A phenylalanine on a loop of the target, surrounded by side chains from two binder helices, is the landmark of this site. The target is the [ribosomal protein bS18]-alanine N-acetyltransferase of Faecalicoccus.

Target sequence: MTFVLMEEKDLDLVCELEGQCFKNPWDHKQCLYELRENPFSQGILLKEEEQIVGYAFLWITFELAQLARIGIDPKFRQKGYGTILMKHLIEIAQRQGCDVFTLEVRESNQQARALYESSGLIEINRSKQYYPDGEDAIVYSMGI

Starting minibinder, 76 residues: GAELDRQHTEAVRELFDLTQEVMAAKVPVIRNEAKEVIFQAAESLVYFVQQGGRHIELSIAKLRDKNARIKAILAR

Predicted complex (target, then binder):
């Protein structure tokens, strides 16, 4: 397996995975914005034998790392790829001199929450009605 | 539409440029005060993205406010 930087040519597949992973997927315009117009953001792909298994959008803002998005192809879930991708993202942040790694997640997303907790993140806050359908977010953070 | 998208992109690029300037600042109190405002801006920007871009006028206003505060700190 390999980690590669996401490029604009990858976005059709990433957007397909978005639709498979999320109730409210980012559309192509939003994914393109992240790669082309958001200088804080970098896209990372996890590949297994040339197949995109997972992706993430990671922001580095001074000493702060924010995980804006992470997705694992449903066909590859329950195989430890989420843990592998999380570990790699934290390592990127550490190498870039970040002190904090943080993210938001739907309160109801028990699988993602378990992944984040097992990766060393702890709940520090809840943001009421954070998502468009009115669901609260859990804010996770860890010192790195 | 397109005009608001342009204004938002402009505000984000300004925040990025100011962040680079803060990283190069040599006075610790300046760096620390500006860093806190940068984190507040980053928080508001991630919210905007997680909303799917729905509150763009609010995001522009918040980013411009944070950018102005960073510039004021750097000018001291």
């Amino acid at each position: 397996m390999t980690f590669v930087l996401m490029e604009e040519k990858d976005l059709d597949l990433v957007c397909e995975l978005e639709g498979q992973c999320f109730k409210n997927p980012w559309d192509h315009k939003q994914c393109l914005y992240e790669l082309r117009e958001n200088p804080f953001s970098q896209g990372i792909l996890l590949k297994e034998e040339e197949q995109i298994v997972g992706y993430a959008f990671l922001w580095i803002t001074f000493e702060l790392a924010q995980l804006a998005r992470i997705g694992i192809d449903p066909k590859f879930r329950q195989k430890g790829y989420g843990t592998i991708l999380m570990k790699h993202l934290i390592e990127i942040a550490q190498r870039q001199g970040c002190d904090v790694f943080t993210l938001e997640v739907r309160e109801s997303n028990q699988q993602a929450r378990a992944l984040y907790e097992s990766s060393g993140l702890i709940e520090i806050n809840r943001s009421k009605q954070y998502y468009p359908d009115g669901e609260d977010a859990i804010v996770y953070s860890m010192g790195i | 539409g397109a005009e608001l998208d342009r204004q938002h992109t402009e505000a984000v690029r300004e925040l990025f440029d100011l962040t680079q300037e803060v990283m190069a600042a040599k006075v610790p109190v300046i760096r620390n005060e500006a860093k806190e405002v940068i984190f507040q801006a980053a928080e508001s920007l991630v919210y905007f993205v997680q909303q799917g871009g729905r509150h763009i006028e609010l995001s522009i206003a918040k980013l411009r406010d944070k950018n102005a505060r960073i510039k004021a700190i750097l000018a001291r």

All structures here are computed, and every verdict on binding rests on a predicted interface, with nothing measured.

The binder's first helix runs from target Lys29, past Glu37, Pro39 and Phe40, to that phenylalanine, Phe62. The second returns from Phe62 across the target's strand residues Leu64, Thr61 and Trp59 to the loop bearing Tyr130. Each design alters the parent, meaning the best design so far, and changes always refer to the binder.

The first change, p.Gln51Tyr, replaces a second-helix glutamine that hydrogen bonds to the backbone of target Tyr130. The design is a far poorer predicted binder and is dropped. Tyrosine lies against target Tyr130, Tyr131 and Pro132 without the bond, suggesting that ring packing is no substitute for a slim polar side chain here.

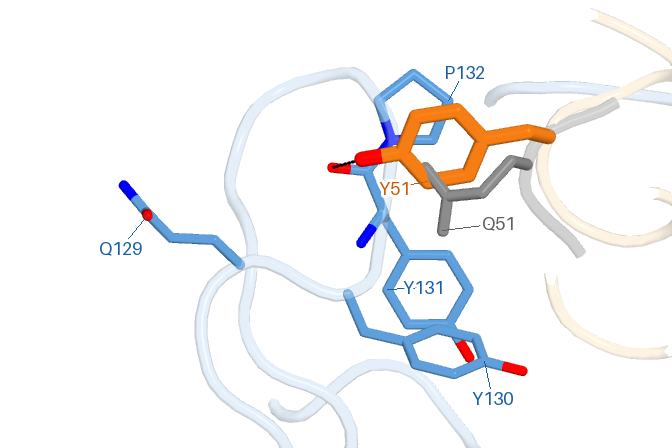
The p.Gln51Tyr change, with the old side chain gray, the new one orange, and target Gln129 to Pro132 blue. In every panel, a dashed line is a polar contact in that particular model; some don't hold up in repeat predictions, and the text doesn't count them.

Binder Ala42, midway along the second helix, rests on target Thr61. With p.Ala42Asp, the design scores far below the parent. The model cannot place this variant reliably, so its contacts are unknown, but a larger, charged group plausibly fits badly where a methyl meets the strand.

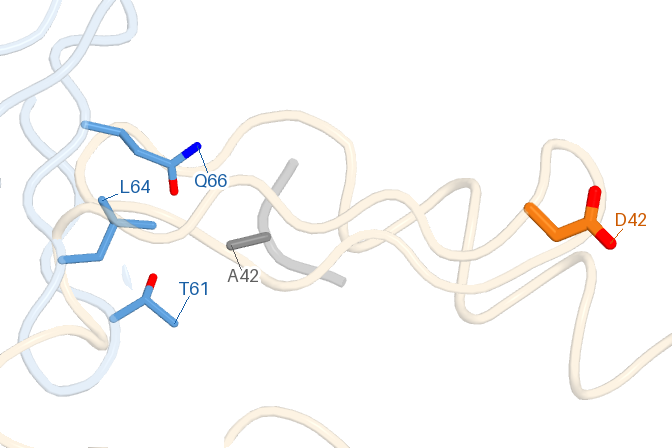
The p.Ala42Asp variant laid onto the parent's pose, near target Thr61, Leu64 and Gln66.

In p.Gln51Trp, an indole replaces the amide bonded to the target's Tyr130 backbone. This comes out far behind in the prediction. Tryptophan keeps that bond and touches target Tyr131 and Pro132, while binder Arg54 loses Pro132. The bond alone seems insufficient, and bulk may disturb the fit against this loop.

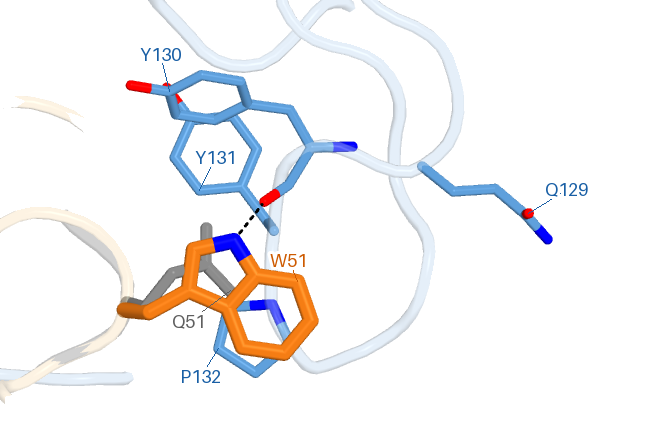
The p.Gln51Trp change beside target Tyr130, Tyr131 and Pro132.

The change p.Phe39Tyr adds a hydroxyl to a second-helix ring that leans on target Leu64. The design is a better predicted binder and becomes the parent. Tyrosine keeps Leu64, adds target Phe62 and hydrogen bonds to the Glu63 backbone, while binder Gln51 gains contact with target Pro132. The hydroxyl probably anchors the ring to the loop without sacrificing its hydrophobic packing.

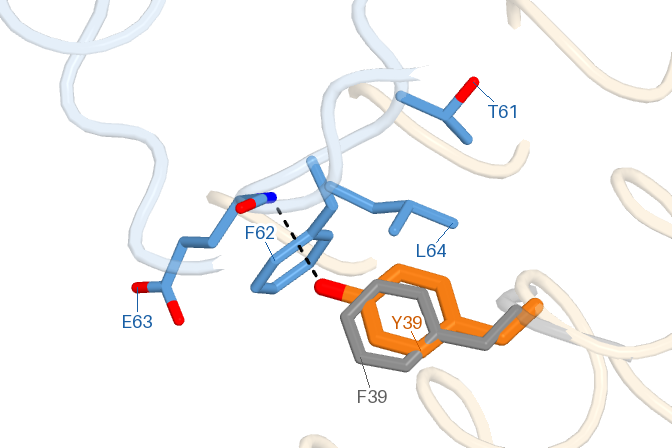
The p.Phe39Tyr change with target Thr61, Phe62, Glu63 and Leu64.

Binder Glu43, in the second helix, only grazes target Gln66, and p.Glu43Gly removes its side chain. The design scores about level with the parent, which stays. Glycine is just as marginal to Gln66, so the glutamate appears to contribute little.

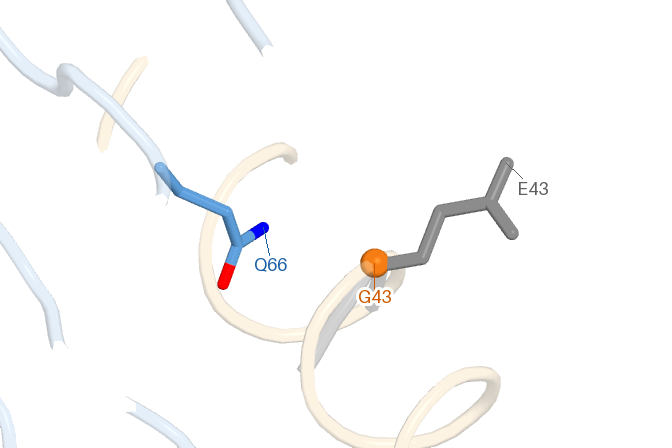
The p.Glu43Gly change near target Gln66.

Next, p.Gln50Tyr replaces a second-helix glutamine that hydrogen bonds to the target's Ala68 backbone and lies against Tyr130. The design is much less likely to bind, by the model. The new ring meets target Tyr130 and Tyr131 and lacks the bond. It may simply be too large for the space between strand and loop.

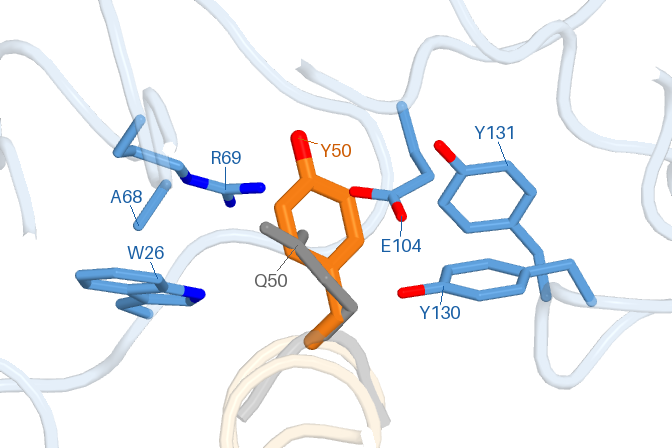
The p.Gln50Tyr change among target Trp26, Ala68, Tyr130 and Tyr131.

On the first helix, p.Val12Leu lengthens a side chain seated on target Pro39 and Phe40. The change is expected to hurt. Leucine keeps both and reaches target Tyr33 and Asn38. Elsewhere, binder His8 engages target Tyr33 and binder Ile38 meets Phe62, but binder Ala42 leaves Thr61. The extra length may shift how the whole binder sits, at a cost the added contacts do not repay.

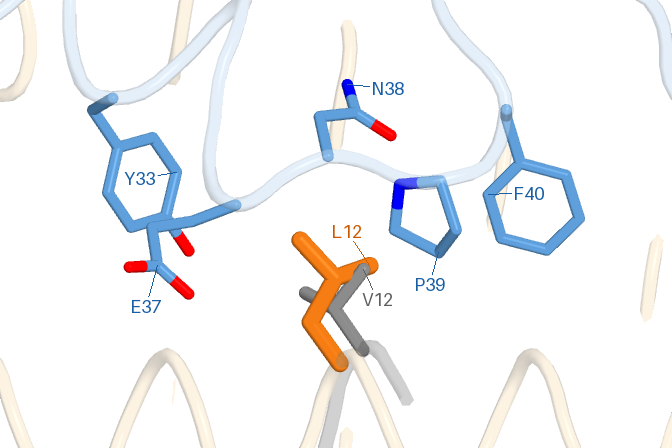
The p.Val12Leu change with target Tyr33, Asn38, Pro39 and Phe40.

Binder Tyr47, on the second helix, lies against target Tyr130, and p.Tyr47Trp enlarges its ring. The prediction is essentially unchanged, so the tyrosine stays. Tryptophan keeps the packing and bonds to the Tyr130 backbone, and binder Gln50 gains a hydrogen bond to target Arg69. The contacts do not explain why these additions bring no benefit.

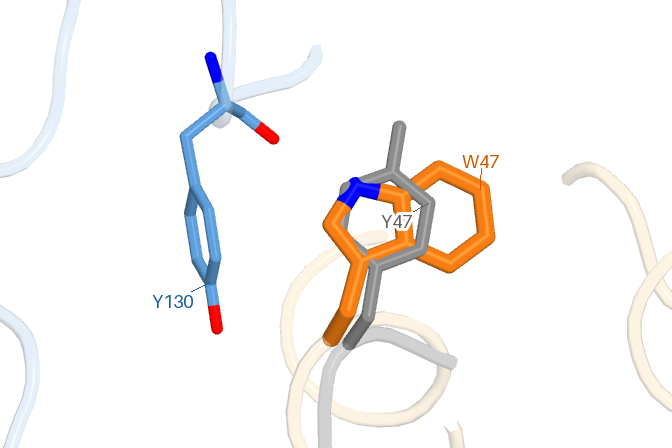
The p.Tyr47Trp change beside target Tyr130.

Early in the first helix, p.Asp5Tyr replaces the salt-bridge partner of target Lys29. The design scores far below the parent. Tyrosine rests on target Tyr33, to which binder His8 now bonds, but the salt bridge is gone, as is the bond from binder Tyr39 to the target's Glu63 backbone. The charge pair likely helps hold the binder in register.

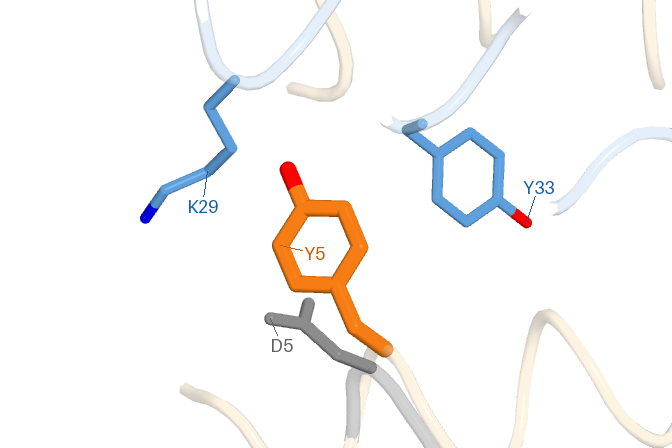
The p.Asp5Tyr change with target Lys29 and Tyr33.

With p.Gln50Phe, a plain aromatic ring replaces the glutamine that links the target's Ala68 backbone and Tyr130. This is a far poorer predicted binder. Phenylalanine touches target Ala68, Tyr130 and Tyr131 but cannot hydrogen bond. Since tyrosine fares similarly, the large, mostly nonpolar ring they share is the probable cause.

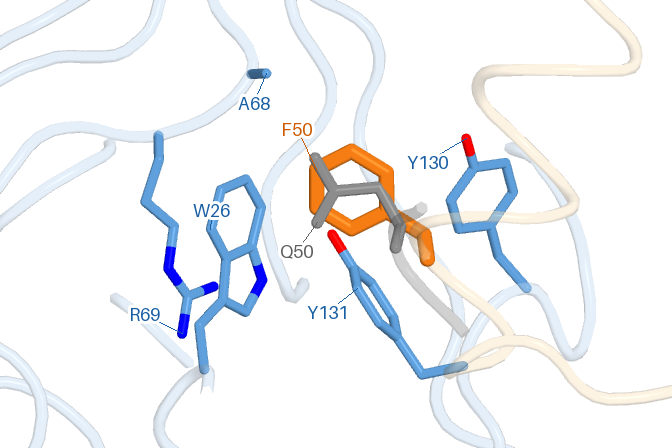
The p.Gln50Phe change among target Ala68, Arg69, Tyr130 and Tyr131.

In the current parent, Gln51 both bonds to the target's Tyr130 backbone and touches Pro132. The p.Gln51Leu design comes out far behind in the prediction. Leucine retains only Pro132. It is close to glutamine in size, so this position seems to need polarity as well as a modest volume.

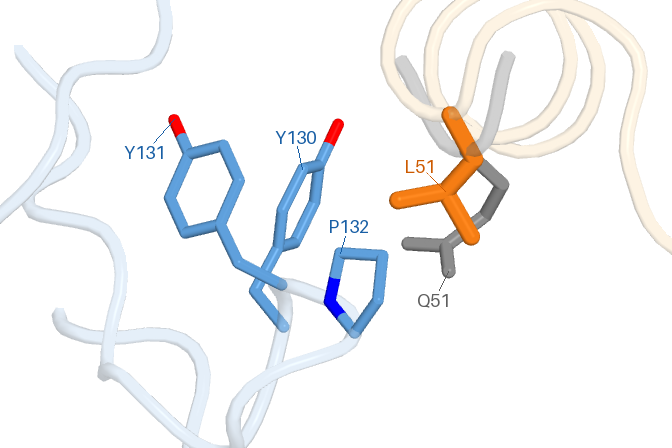
The p.Gln51Leu change beside target Tyr130, Tyr131 and Pro132.

The change p.His8Val alters a first-helix residue that merely brushes target Tyr33. The design is much less likely to bind, by the model. Valine also hardly reaches Tyr33, so local contacts do not explain the result. Elsewhere, binder Arg13 bonds to the target's Arg36 backbone, binder Tyr39 gains a bond to Glu63 and binder Ile38 meets Phe62, while binder Ala42 loses Thr61. Valine's weak helix preference may lie behind this rearrangement.

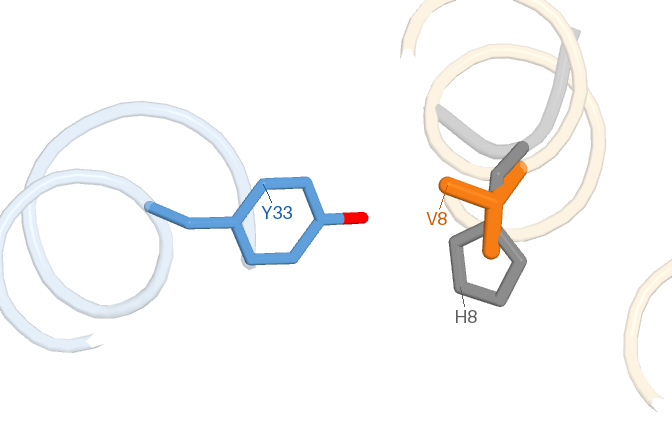
The p.His8Val change near target Tyr33.

Late in the first helix, p.Val22Ala trims a side chain that presses on target Phe62. The design scores above the parent and takes its place, carrying Tyr39 with it. Alanine scarcely reaches Phe62, but binder Ile38 now settles against that ring. The smaller residue may let Phe62 sit closer to the second helix, although the Ile38 contact also appears in poorer designs and is no guarantee by itself.

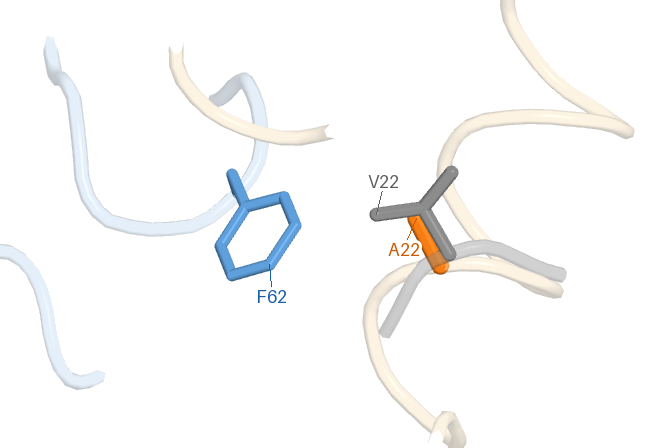
The p.Val22Ala change beside target Phe62.

On this parent, p.Tyr47Arg puts a long, charged side chain in place of the ring that meets target Tyr130. The two designs come out about even, and the change is not kept. Arginine still lies along Tyr130, while binder Val12 loses target Pro39. As with tryptophan, a large side chain that covers Tyr130 appears to be enough.

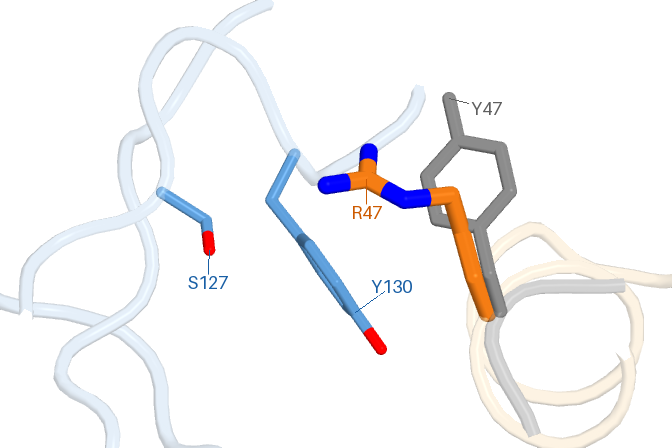
The p.Tyr47Arg change with target Ser127 and Tyr130.

The change p.Gln50Phe recurs, now alongside Ala22, again replacing the glutamine that bonds to the target's Ala68 backbone and touches Tyr130. The design is a poorer predicted binder, by a smaller margin than before. Phenylalanine again contacts target Ala68, Tyr130 and Tyr131, suggesting that the same mismatch persists in either background.

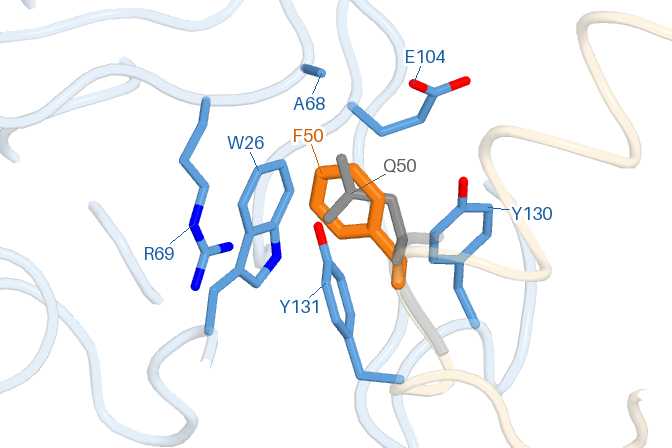
The p.Gln50Phe change on the Ala22 parent, among target Ala68, Glu104, Tyr130 and Tyr131.

At the same position, p.Gln50His sets an imidazole where glutamine spans target Ala68 and Tyr130. It scores on a par with the parent, which keeps Gln50. Histidine touches target Tyr130 and Tyr131 without the Ala68 bond, just as tyrosine does. That bond therefore looks dispensable, and compact size with polarity better explains what this position accepts.

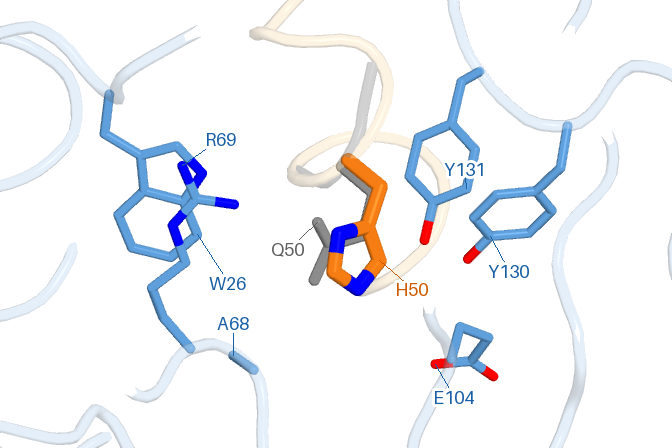
The p.Gln50His change among target Trp26, Ala68, Tyr130 and Tyr131.

Binder Leu45, in the second helix, sits on target Trp59, and p.Leu45Ile moves its branch nearer the backbone. The change is expected to hurt. Isoleucine still meets Trp59, but binder Val12 loses target Pro39 and binder Thr19 loses target Phe40. The altered shape may nudge the first helix away from that loop.

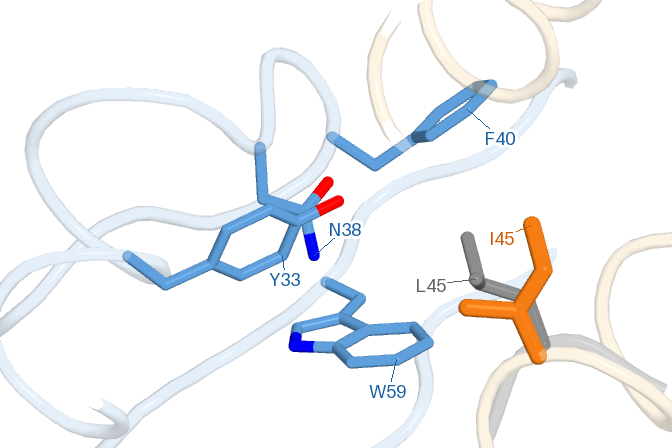
The p.Leu45Ile change with target Tyr33, Asn38, Phe40 and Trp59.

In p.Ala42Tyr, a large aromatic side chain replaces the methyl resting on target Thr61. The design comes out far behind in the prediction. Tyrosine bonds to the target's Trp59 backbone and touches Trp59, Thr61, Leu64 and Gln66. Binder Tyr39, Leu45 and Val46 gain target Thr61, Phe40 and Gln66 respectively, but Tyr39 loses a bond to the target's Leu64 backbone. Taken with aspartate, this suggests that the helix seats best with a small residue here, whatever a larger one can reach.

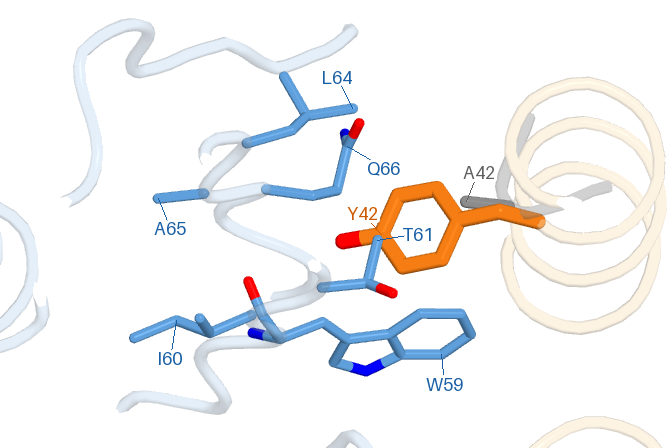
The p.Ala42Tyr change among target Trp59, Thr61, Leu64 and Gln66.

The best design overall is p.Val22Ala/p.Phe39Tyr, a far better predicted binder than the start, with a confidently modelled interface.

Final sequence: GAELDRQHTEAVRELFDLTQEAMAAKVPVIRNEAKEVIYQAAESLVYFVQQGGRHIELSIAKLRDKNARIKAILAR

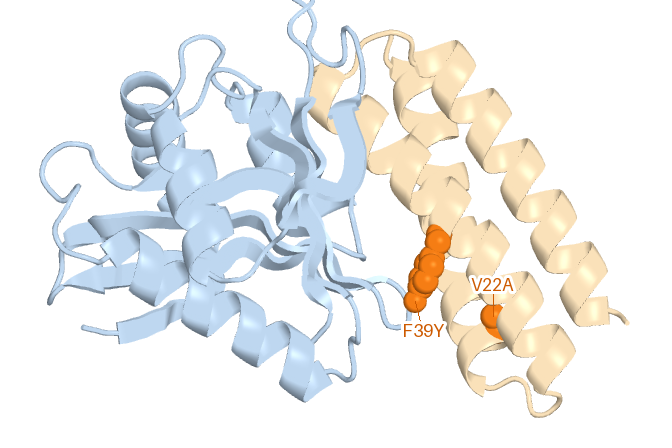
The final complex, with the target pale blue, the binder pale orange, and binder Ala22 and Tyr39 as orange spheres.

The predictions favor a binder that surrounds target Phe62 without crowding it. Binder Thr19, Met23, Arg31, Lys35 and Ile38 line that ring, with the arginine and lysine also pairing with target Glu63. Alanine is preferred to valine at binder position 22, and tyrosine to phenylalanine at 39, where it both packs and bonds to the target backbone at Glu63 and Leu64.

Along the binder's first helix, the favored residues are Asp5 opposite target Lys29, histidine over valine at 8, and valine over leucine at 12, against target Pro39 and Phe40. The second helix does best with a small Ala42 over target Thr61, Leu45 on target Trp59, and modest polar side chains by the target's Tyr130 loop: glutamine or histidine at 50, and glutamine at 51. Binder position 43 tolerates glycine, and 47 accepts tyrosine, tryptophan or arginine. The predictions argue against charge or bulk at 42, large or nonpolar side chains at 50 and 51, giving up the salt bridge at 5, and enlarging a residue merely to reach more of the target.